# Nanobody mutations at the interface with a CHC2 zinc finger protein

The target was a CHC2 zinc finger domain-containing protein from *Brevibacillus laterosporus*.

Target sequence: MRDQLSVEDVKMNVDILDVIQEYVILRKSGRNYVGLCPFHSEKTGSFNVNQQEQFFKCFGCGEGGVVFTFLMKITSEPFAVVLKMLRERQENGIKRVTEGSIKKSTKKLPDKELHQISTSLA

Starting nanobody, numbered sequentially rather than by an antibody scheme: QVQLVESGGGVVQTGDSLMLSCTVSGHTRSYLVAGWFRQTPRKQREFVAAIWRGAGRDIYGNSVKGRFTVSRDNAKNMVYLRMNSLKPEDTAVYFCAVQVRVGLDLEDEEYYNYWGQGTQVTVSS

Predicted structure:
């Protein structure tokens, strides 16, 4: 049986901002990162991620919590599945790029040729 | 990478209903929002509807709210657009598209990373 990171170890080694940015585009706004809440309908970005304190909060709908809370909601998976996902992320991805790694140049944002790119599957 | 193929377009009459399908293949878990847009030759591309792959709400453009319904079947990697009470103004090429990450605006085409080729819907008087 493989050794597994404890819930506390996962929380300490996982940056909620890195996780949430895989699902939500965020902008830095003061001490927080802000974007459109994925859990309710709104036009103004009231979804806040506090990287220092490692929590999220939407001031529009009241949803908030830690990385596990976010992943359970966004994936619709139970805690056990989310914990497994994070353990595997840590084992396979190591820590996110900090030093010695080349920045990824993969931008997925649209550009002036969005329509042409979509039709060419490239 | 994700590939999208629309189907179900055709010629119908005013007042008819039509259902469009979008087949998603490739890395099918890699998107979080699916959307529908439409394009006429004389106007800019218009947002129609969007739906979350997971636990989100569907959103509609003002011109179709109440008449169109977006839905999905994640097990089959399908996204649907049911169009009721069709009008000649709904005549357009309809495109399915997906956001890999939730953008700052679900109606803004700049946040959609992959697009289908489109399917023609023509509504006769």
């Amino acid at each position: 049986m493989r050794d597994q990171l404890s819930v506390e170890d996962v929380k300490m080694n996982v940056d909620i901002l890195d996780v949430i940015q895989e699902y939500v585009i965020l902008r830095k706004s003061g001490r927080n990162y802000v974007g459109l809440c994925p859990f309710h309908s709104e036009k103004t970005g009231s979804f806040n991620v506090n990287q220092q304190e490692q929590f999220f909060k939407c001031f529009g709908c009241g949803e908030g919590g830690v990385v596990f809370t976010f992943l359970m909601k966004i994936t619709s998976e139970p805690f056990a599945v989310v914990l497994k996902m994070l353990r595997e992320r840590q084992e396979n991805g190591i820590k996110r790029v900090t030093e010695g790694s080349i920045k990824k140049s993969t931008k997925k944002l649209p550009d002036k040729e969005l329509h042409q790119i979509s039709t060419s599957l490239a | 990478q994700v590939q999208l193929v629309e189907s179900g377009g055709g010629v119908v009459q005013t007042g008819d209903s039509l259902m469009l399908s979008c087949t998603v293949s490739g890395h099918t878990r890699s998107y979080l929002v699916a959307g529908w847009f439409r394009q006429t030759p004389r106007k800019q591309r218009e947002f129609v509807a969007a739906i979350w792959r997971g636990a989100g709400r569907d959103i509609y453009g003002n011109s179709v709210k109440g008449r169109f319904t977006v839905s999905r079947d994640n097990a089959k990697n399908m996204v649907y657009l049911r169009m009721n009470s069709l009008k000649p103004e709904d005549t357009a090429v309809y495109f399915c598209a997906v956001q890999v990450r939730v953008g700052l605006d679900l109606e803004d085409e700049e946040y959609y990373n992959y697009w289908g080729q489109g399917t023609q819907v023509t509504v006769s008087s």

All structures and outcomes described here were computed predictions, not laboratory measurements.

## The CDR3 leucines

The mutation p.Leu104Asp was expected to reduce affinity relative to the starting nanobody. The original leucine, in CDR3, lay against target Ile25 and Arg27, whereas the variant could not be placed reliably on the target. Aspartate might have paired with the arginine, but it probably offered too little nonpolar surface to the isoleucine.

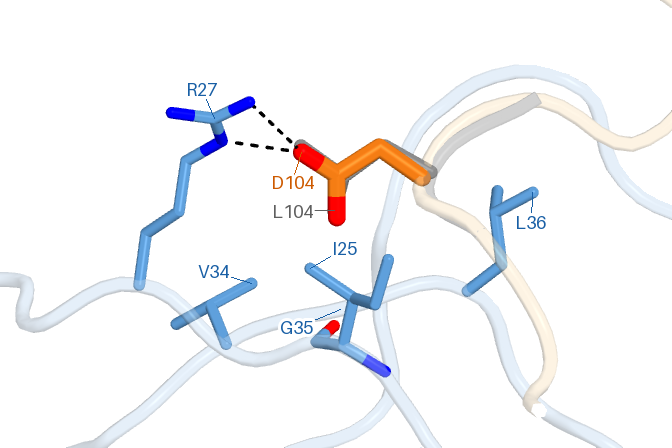
The p.Leu104Asp site near target Ile25, Arg27 and Leu36, with the old side chain in gray, the new one in orange and target residues in blue. Each close-up shows one of several predicted models, with close polar atoms joined by dashes; the text goes by what most predictions agree on, which may be fewer bonds.

With p.Leu104Lys, predicted affinity also fell. No dependable binding geometry emerged to replace the leucine's contacts with target Ile25 and Arg27. Lysine could have been repelled by the arginine, but since both charges fared poorly, the loss of hydrophobic packing was the simpler inference.

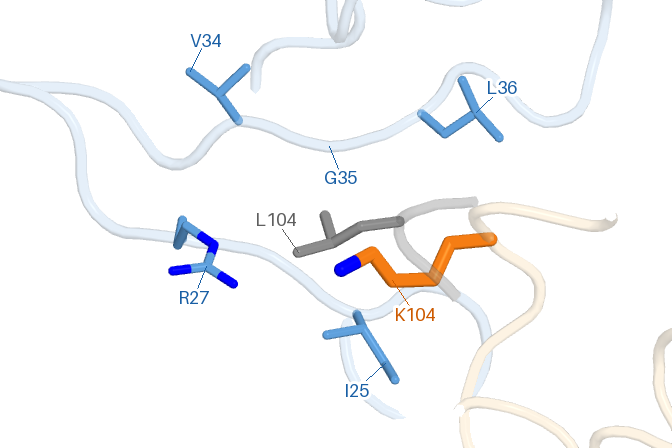
The p.Leu104Lys variant overlaid on the earlier pose, near target Ile25, Arg27 and Leu36.

Two residues further along, p.Leu106Ala was predicted to destabilize the complex. Binder Leu106 had rested on target Leu36, and shortening it left the binding mode uncertain. That contact may have helped to settle the loop in this particular background. The starting nanobody remained the current lead.

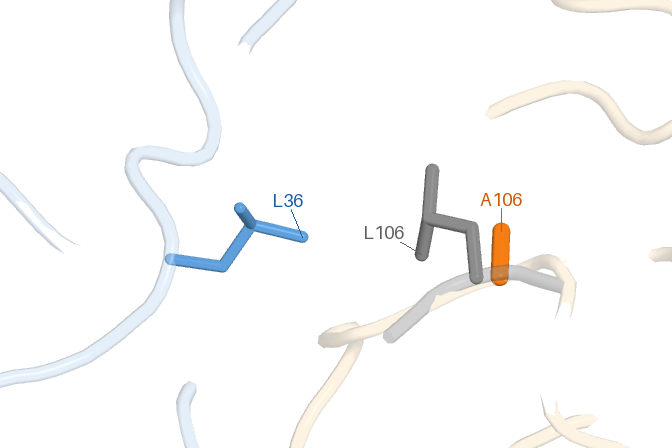
The p.Leu106Ala variant overlaid on the earlier pose, beside target Leu36.

## CDR2 and the surface around target Ser41 and Ile74

In CDR2, p.Arg57Ser was expected to enhance affinity. The arginine had packed against Ser41 in a target loop; with serine in its place, the nanobody shifted and formed a backbone hydrogen bond to that residue. A small polar side chain plausibly allowed a closer approach than a long, charged one. This variant became the current lead.

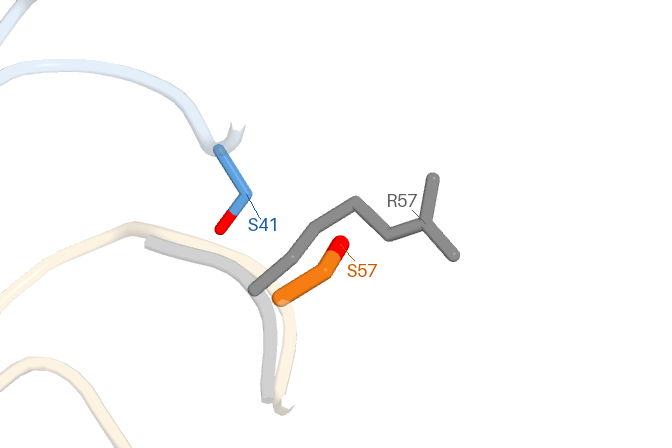
The p.Arg57Ser site beside target Ser41, with the old binder overlaid on the new pose.

Adding p.Gly54Leu raised predicted affinity again. The glycine had made no lasting contact, but leucine reached Ile74 on a target helix, probably burying nonpolar surface that had gone unused. Binder Ser57 meanwhile exchanged its hydrogen bond to target Ser41 for packing against His40. The current lead now carried p.Gly54Leu/p.Arg57Ser, and subsequent mutations were made on this background.

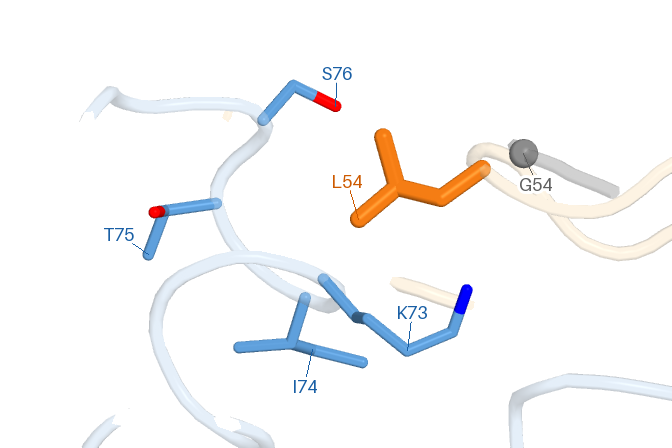
The p.Gly54Leu site near target Lys73, Ile74 and Thr75.

## The centre of CDR3

Predicted affinity fell sharply with p.Val102Arg. Binder Val102 had formed main-chain hydrogen bonds with target Tyr23 and Ile25 while packing against Leu36 and Pro38. The variant had no well-defined placement, which suggested that a long, charged side chain could not occupy this nonpolar site with the two backbones still paired.

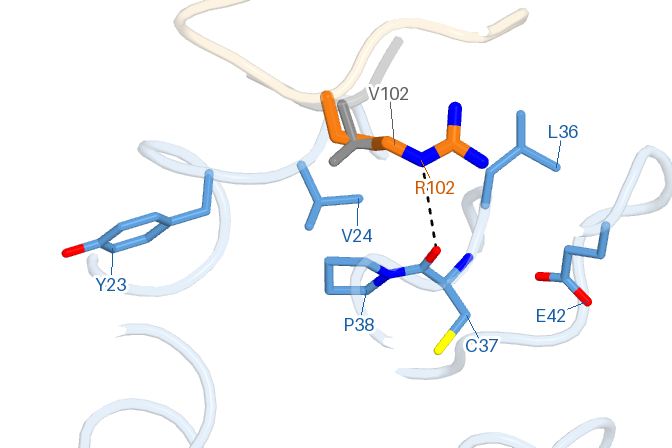
The p.Val102Arg site among target Tyr23, Val24, Leu36 and Pro38.

The conservative p.Leu104Val was predicted to destabilize the complex severely. Where leucine had packed on target Ile25, valine only grazed Ile25, Arg27 and Leu36. The nanobody moved, and its Ser57 lost contact with target His40. Taken with the charged substitutions, this implied that the position needed leucine's reach as well as its hydrophobicity.

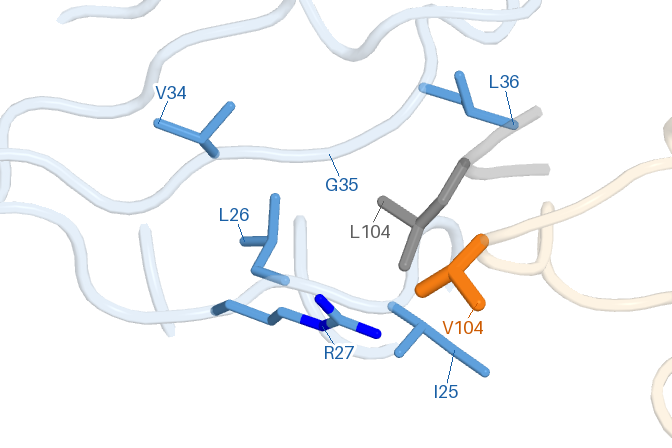
The p.Leu104Val site near target Ile25, Arg27 and Leu36.

The neighbouring p.Gly103Ala was expected to reduce affinity. Both residues made only marginal contact with target Ile25 and Leu36, yet the pose changed. Binder Trp52 gained packing and a hydrogen bond to the backbone of target His40, and Leu54 reached target Phe39, but Ser57 left His40 and Leu104 left Ile25. Glycine may have permitted a loop shape that even a methyl group disturbed.

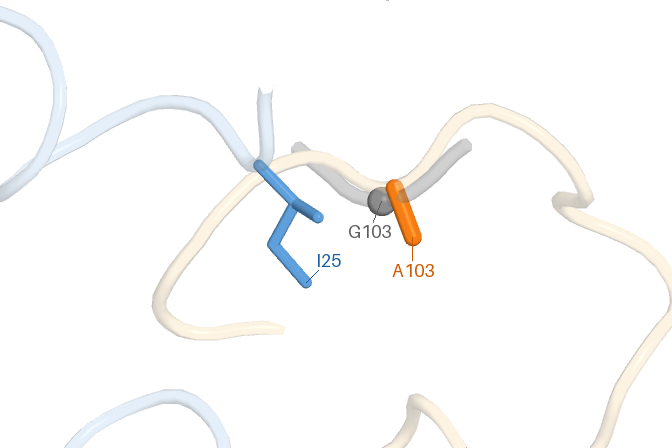
The p.Gly103Ala site beside target Ile25, with the old binder overlaid on the new pose.

## The aromatic contacts of CDR2 and CDR3

For p.Trp52Ala, predicted affinity fell. This CDR2 tryptophan had hydrogen-bonded to the backbone of target Cys37 and Pro38 and packed against Pro38 and Ser41, two residues that alanine scarcely reached. In the altered pose, binder Leu54 met target Phe39 and Ser57 recovered its backbone hydrogen bond to Ser41. These gains apparently could not replace an indole, which supplied both a broad surface and a hydrogen-bond donor.

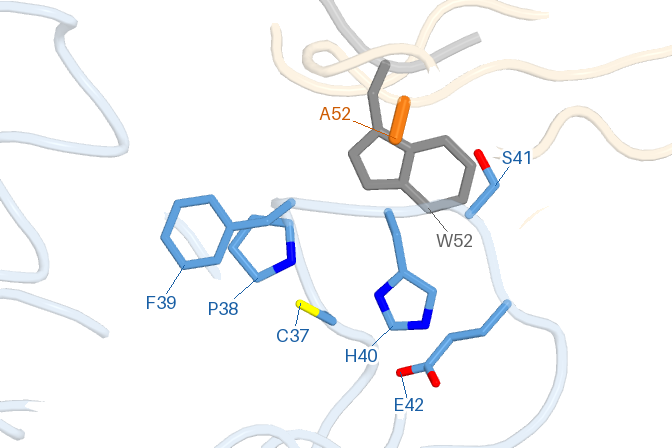
The p.Trp52Ala site beside the target loop from Cys37 to Glu42.

Removing a single hydroxyl with p.Tyr111Phe was predicted to destabilize the complex. The CDR3 tyrosine had leaned on target Ile25, while phenylalanine kept no consistent contact. As the nanobody repositioned, its Arg53 hydrogen-bonded to the backbone of target Ile74, Leu54 met Phe39, and Ala55 replaced Ser57 against His40. However, binder Leu106 separated from target Leu36, and the salt bridge from binder Glu107 to target Lys43 broke. The contacts did not reveal why the hydroxyl mattered.

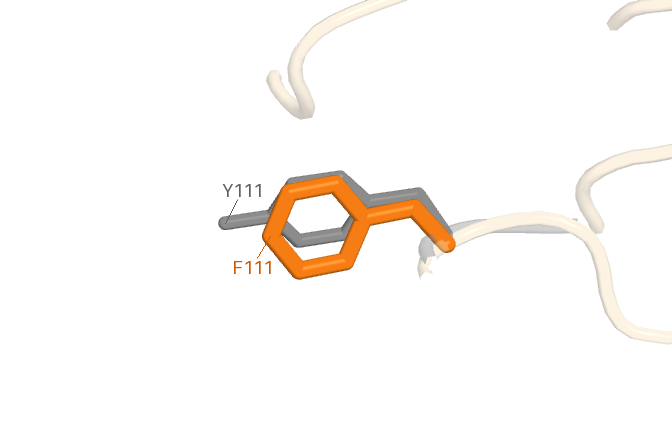
The p.Tyr111Phe site, with the old binder overlaid on the new pose and no target residue close enough to be drawn.

## CDR3 along target Gln21 to Leu36

The mutation p.Gly103Met was expected to reduce affinity greatly. The glycine had only brushed target Ile25 and Leu36, but methionine left the complex without a credible arrangement. Its larger penalty compared with alanine suggested that the loop had little room for a side chain here.

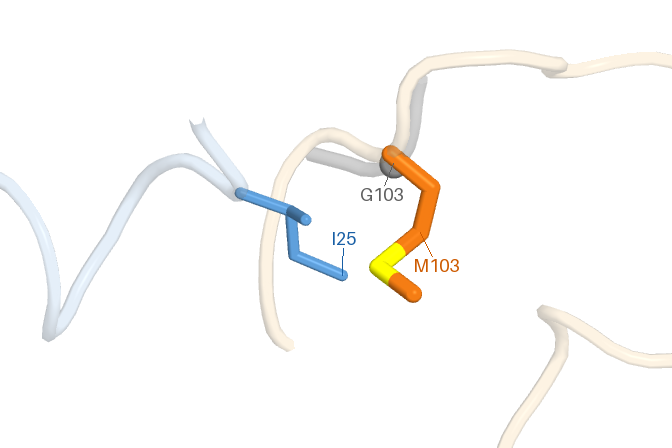
The p.Gly103Met variant overlaid on the earlier pose, beside target Ile25.

A steep fall in predicted affinity followed p.Val102Tyr. The valine's backbone pairing with target Tyr23 and Ile25, and its packing on Leu36 and Pro38, gave way to an uncertain binding mode. Because neutral tyrosine fared as poorly as arginine, bulk seemed the likeliest shared problem.

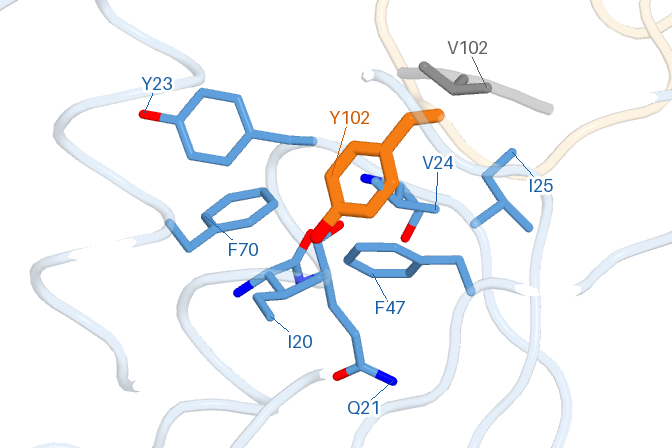
The p.Val102Tyr variant overlaid on the earlier pose, near target Tyr23, Val24, Ile25, Phe47 and Phe70.

With p.Tyr111Arg, the complex was predicted to lose stability. Arginine made only glancing contact with target Ile25, on which the tyrosine had packed. Binder Trp52 gained a hydrogen bond and packing at target His40, which Ser57 no longer touched, and Leu54 reached target Phe39. Both replacements at position 111 had loosened the Ile25 contact, suggesting that tyrosine was particularly suited to holding it.

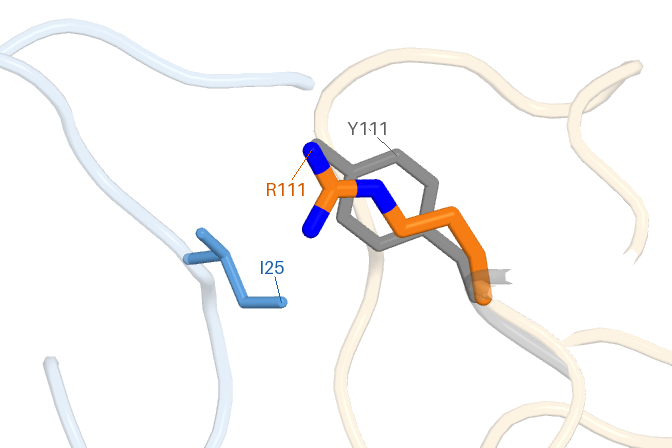
The p.Tyr111Arg site beside target Ile25, with the old binder overlaid on the new pose.

Introducing p.Leu106Arg was expected to reduce affinity markedly. The leucine had contacted target Leu36, and the arginine variant could not be positioned with any certainty. A long, charged side chain was probably difficult to accommodate beside this nonpolar residue.

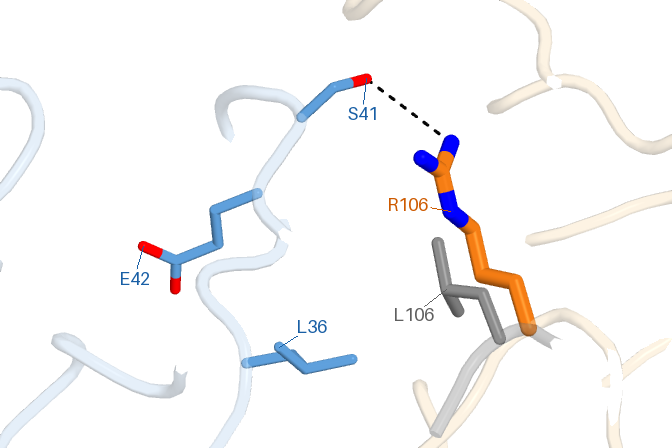
The p.Leu106Arg site near target Leu36, Ser41 and Glu42.

Predicted affinity dropped far below that of the current lead with p.Arg101Ile. The arginine had hydrogen-bonded to the backbone of target Gln21 and extended across Glu22, Tyr23 and Ile25. Isoleucine packed only on Tyr23 and Val24, and a new contact between binder Trp52 and target Cys37 did not compensate. The site appeared to favor a long side chain with a hydrogen-bonding tip, perhaps helped by a positive charge near Glu22.

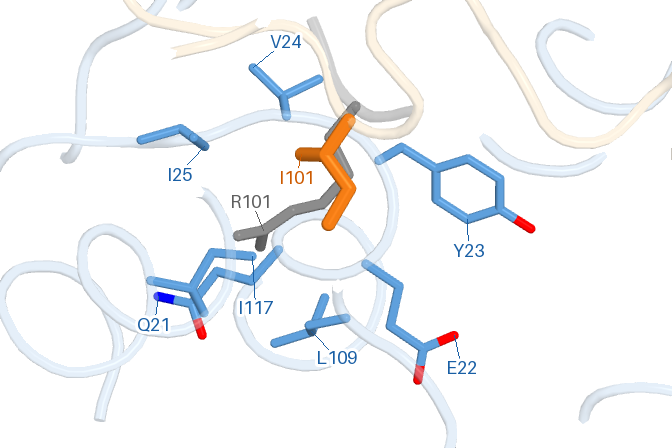
The p.Arg101Ile site along target Gln21 to Ile25, with the old binder overlaid on the new pose.

The mutation p.Asp105Ser left predicted affinity essentially unchanged. Aspartate and serine each skimmed target Leu36, although binder Ser57 lost its packing on target His40. The negative charge seemed to contribute little, and the current lead was kept.

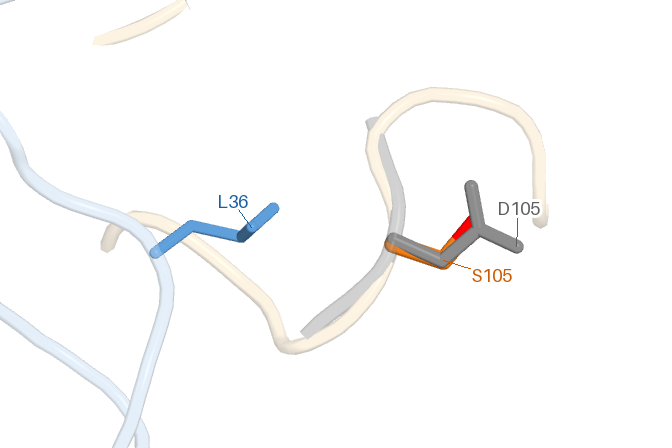
The p.Asp105Ser site beside target Leu36.

Made this time on the p.Gly54Leu/p.Arg57Ser background, p.Leu106Ala was expected to enhance affinity greatly. Alanine retained only a trace of the leucine's contact with target Leu36. Binder Trp52 gained packing and a hydrogen bond to the backbone of target His40, Leu54 reached Phe39, and Ser57 moved off His40.

The same CDR2 changes had accompanied p.Gly103Ala and p.Tyr111Arg, so they could not alone explain the gain. Those variants had weakened contacts with target Ile25, whereas this one preserved them. A smaller residue 106 may have let both loops settle together once CDR2 had been altered, which would fit its opposite effect in the starting nanobody. The mutation was retained.

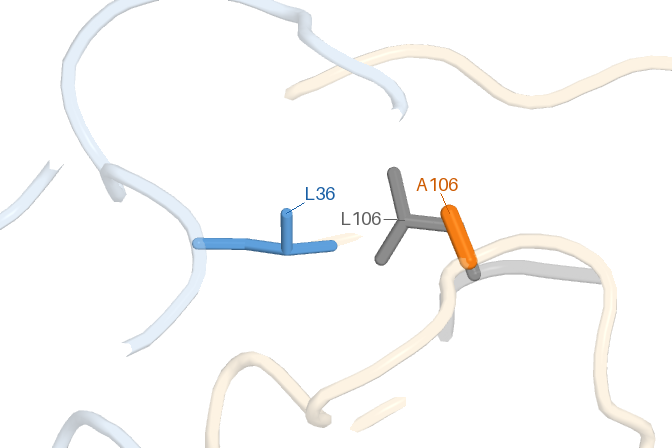
The p.Leu106Ala site beside target Leu36.

## The interface as a whole

The best design carried p.Gly54Leu/p.Arg57Ser/p.Leu106Ala. Its interface was modelled with confidence, and its predicted affinity was far above that of the starting nanobody.

Final sequence: QVQLVESGGGVVQTGDSLMLSCTVSGHTRSYLVAGWFRQTPRKQREFVAAIWRLAGSDIYGNSVKGRFTVSRDNAKNMVYLRMNSLKPEDTAVYFCAVQVRVGLDAEDEEYYNYWGQGTQVTVSS

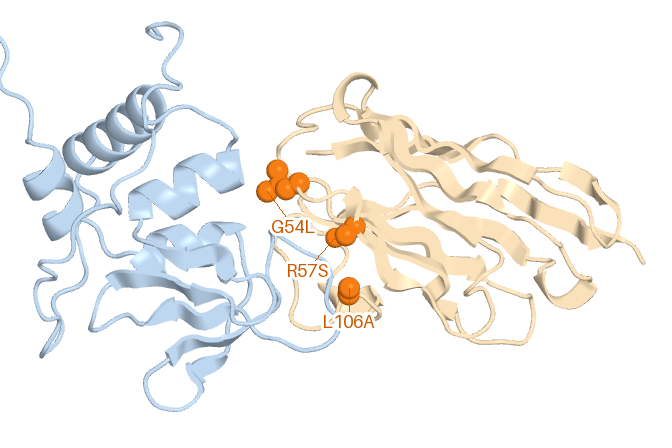
The whole final complex, with the target in pale blue, the binder in pale orange and the side chains that differ from the start as orange spheres.

The predictions favored a close fit of CDR3 along target Gln21 to Leu26. This meant a long hydrogen-bond donor at binder position 101 (arginine), a compact hydrophobic residue at 102 (valine) with its backbone paired to the target, and glycine at 103. Leu104 and Tyr111 completed the packing around target Ile25.

In CDR2, they favored tryptophan at 52 against the target's Cys37 to Ser41 loop, a hydrophobic leucine at 54 against Phe39 and Ile74, and a small polar serine at 57 to hydrogen-bond with Ser41. Further binder contacts, not mutated directly, came from Leu32 on target Tyr23 and Ile74, Asp58 on Ser41, and Ile59, Tyr60 and Glu107 on Lys43.

The predictions disfavored bulk at binder positions 102 and 103, charge or shortening at 104, arginine at 106, and the tested replacements of Trp52, Arg101 and Tyr111. Position 105 tolerated serine. Alanine at 106 was favored only with the CDR2 mutations in place, and new CDR2 contacts brought no predicted benefit when packing around target Ile25 was sacrificed.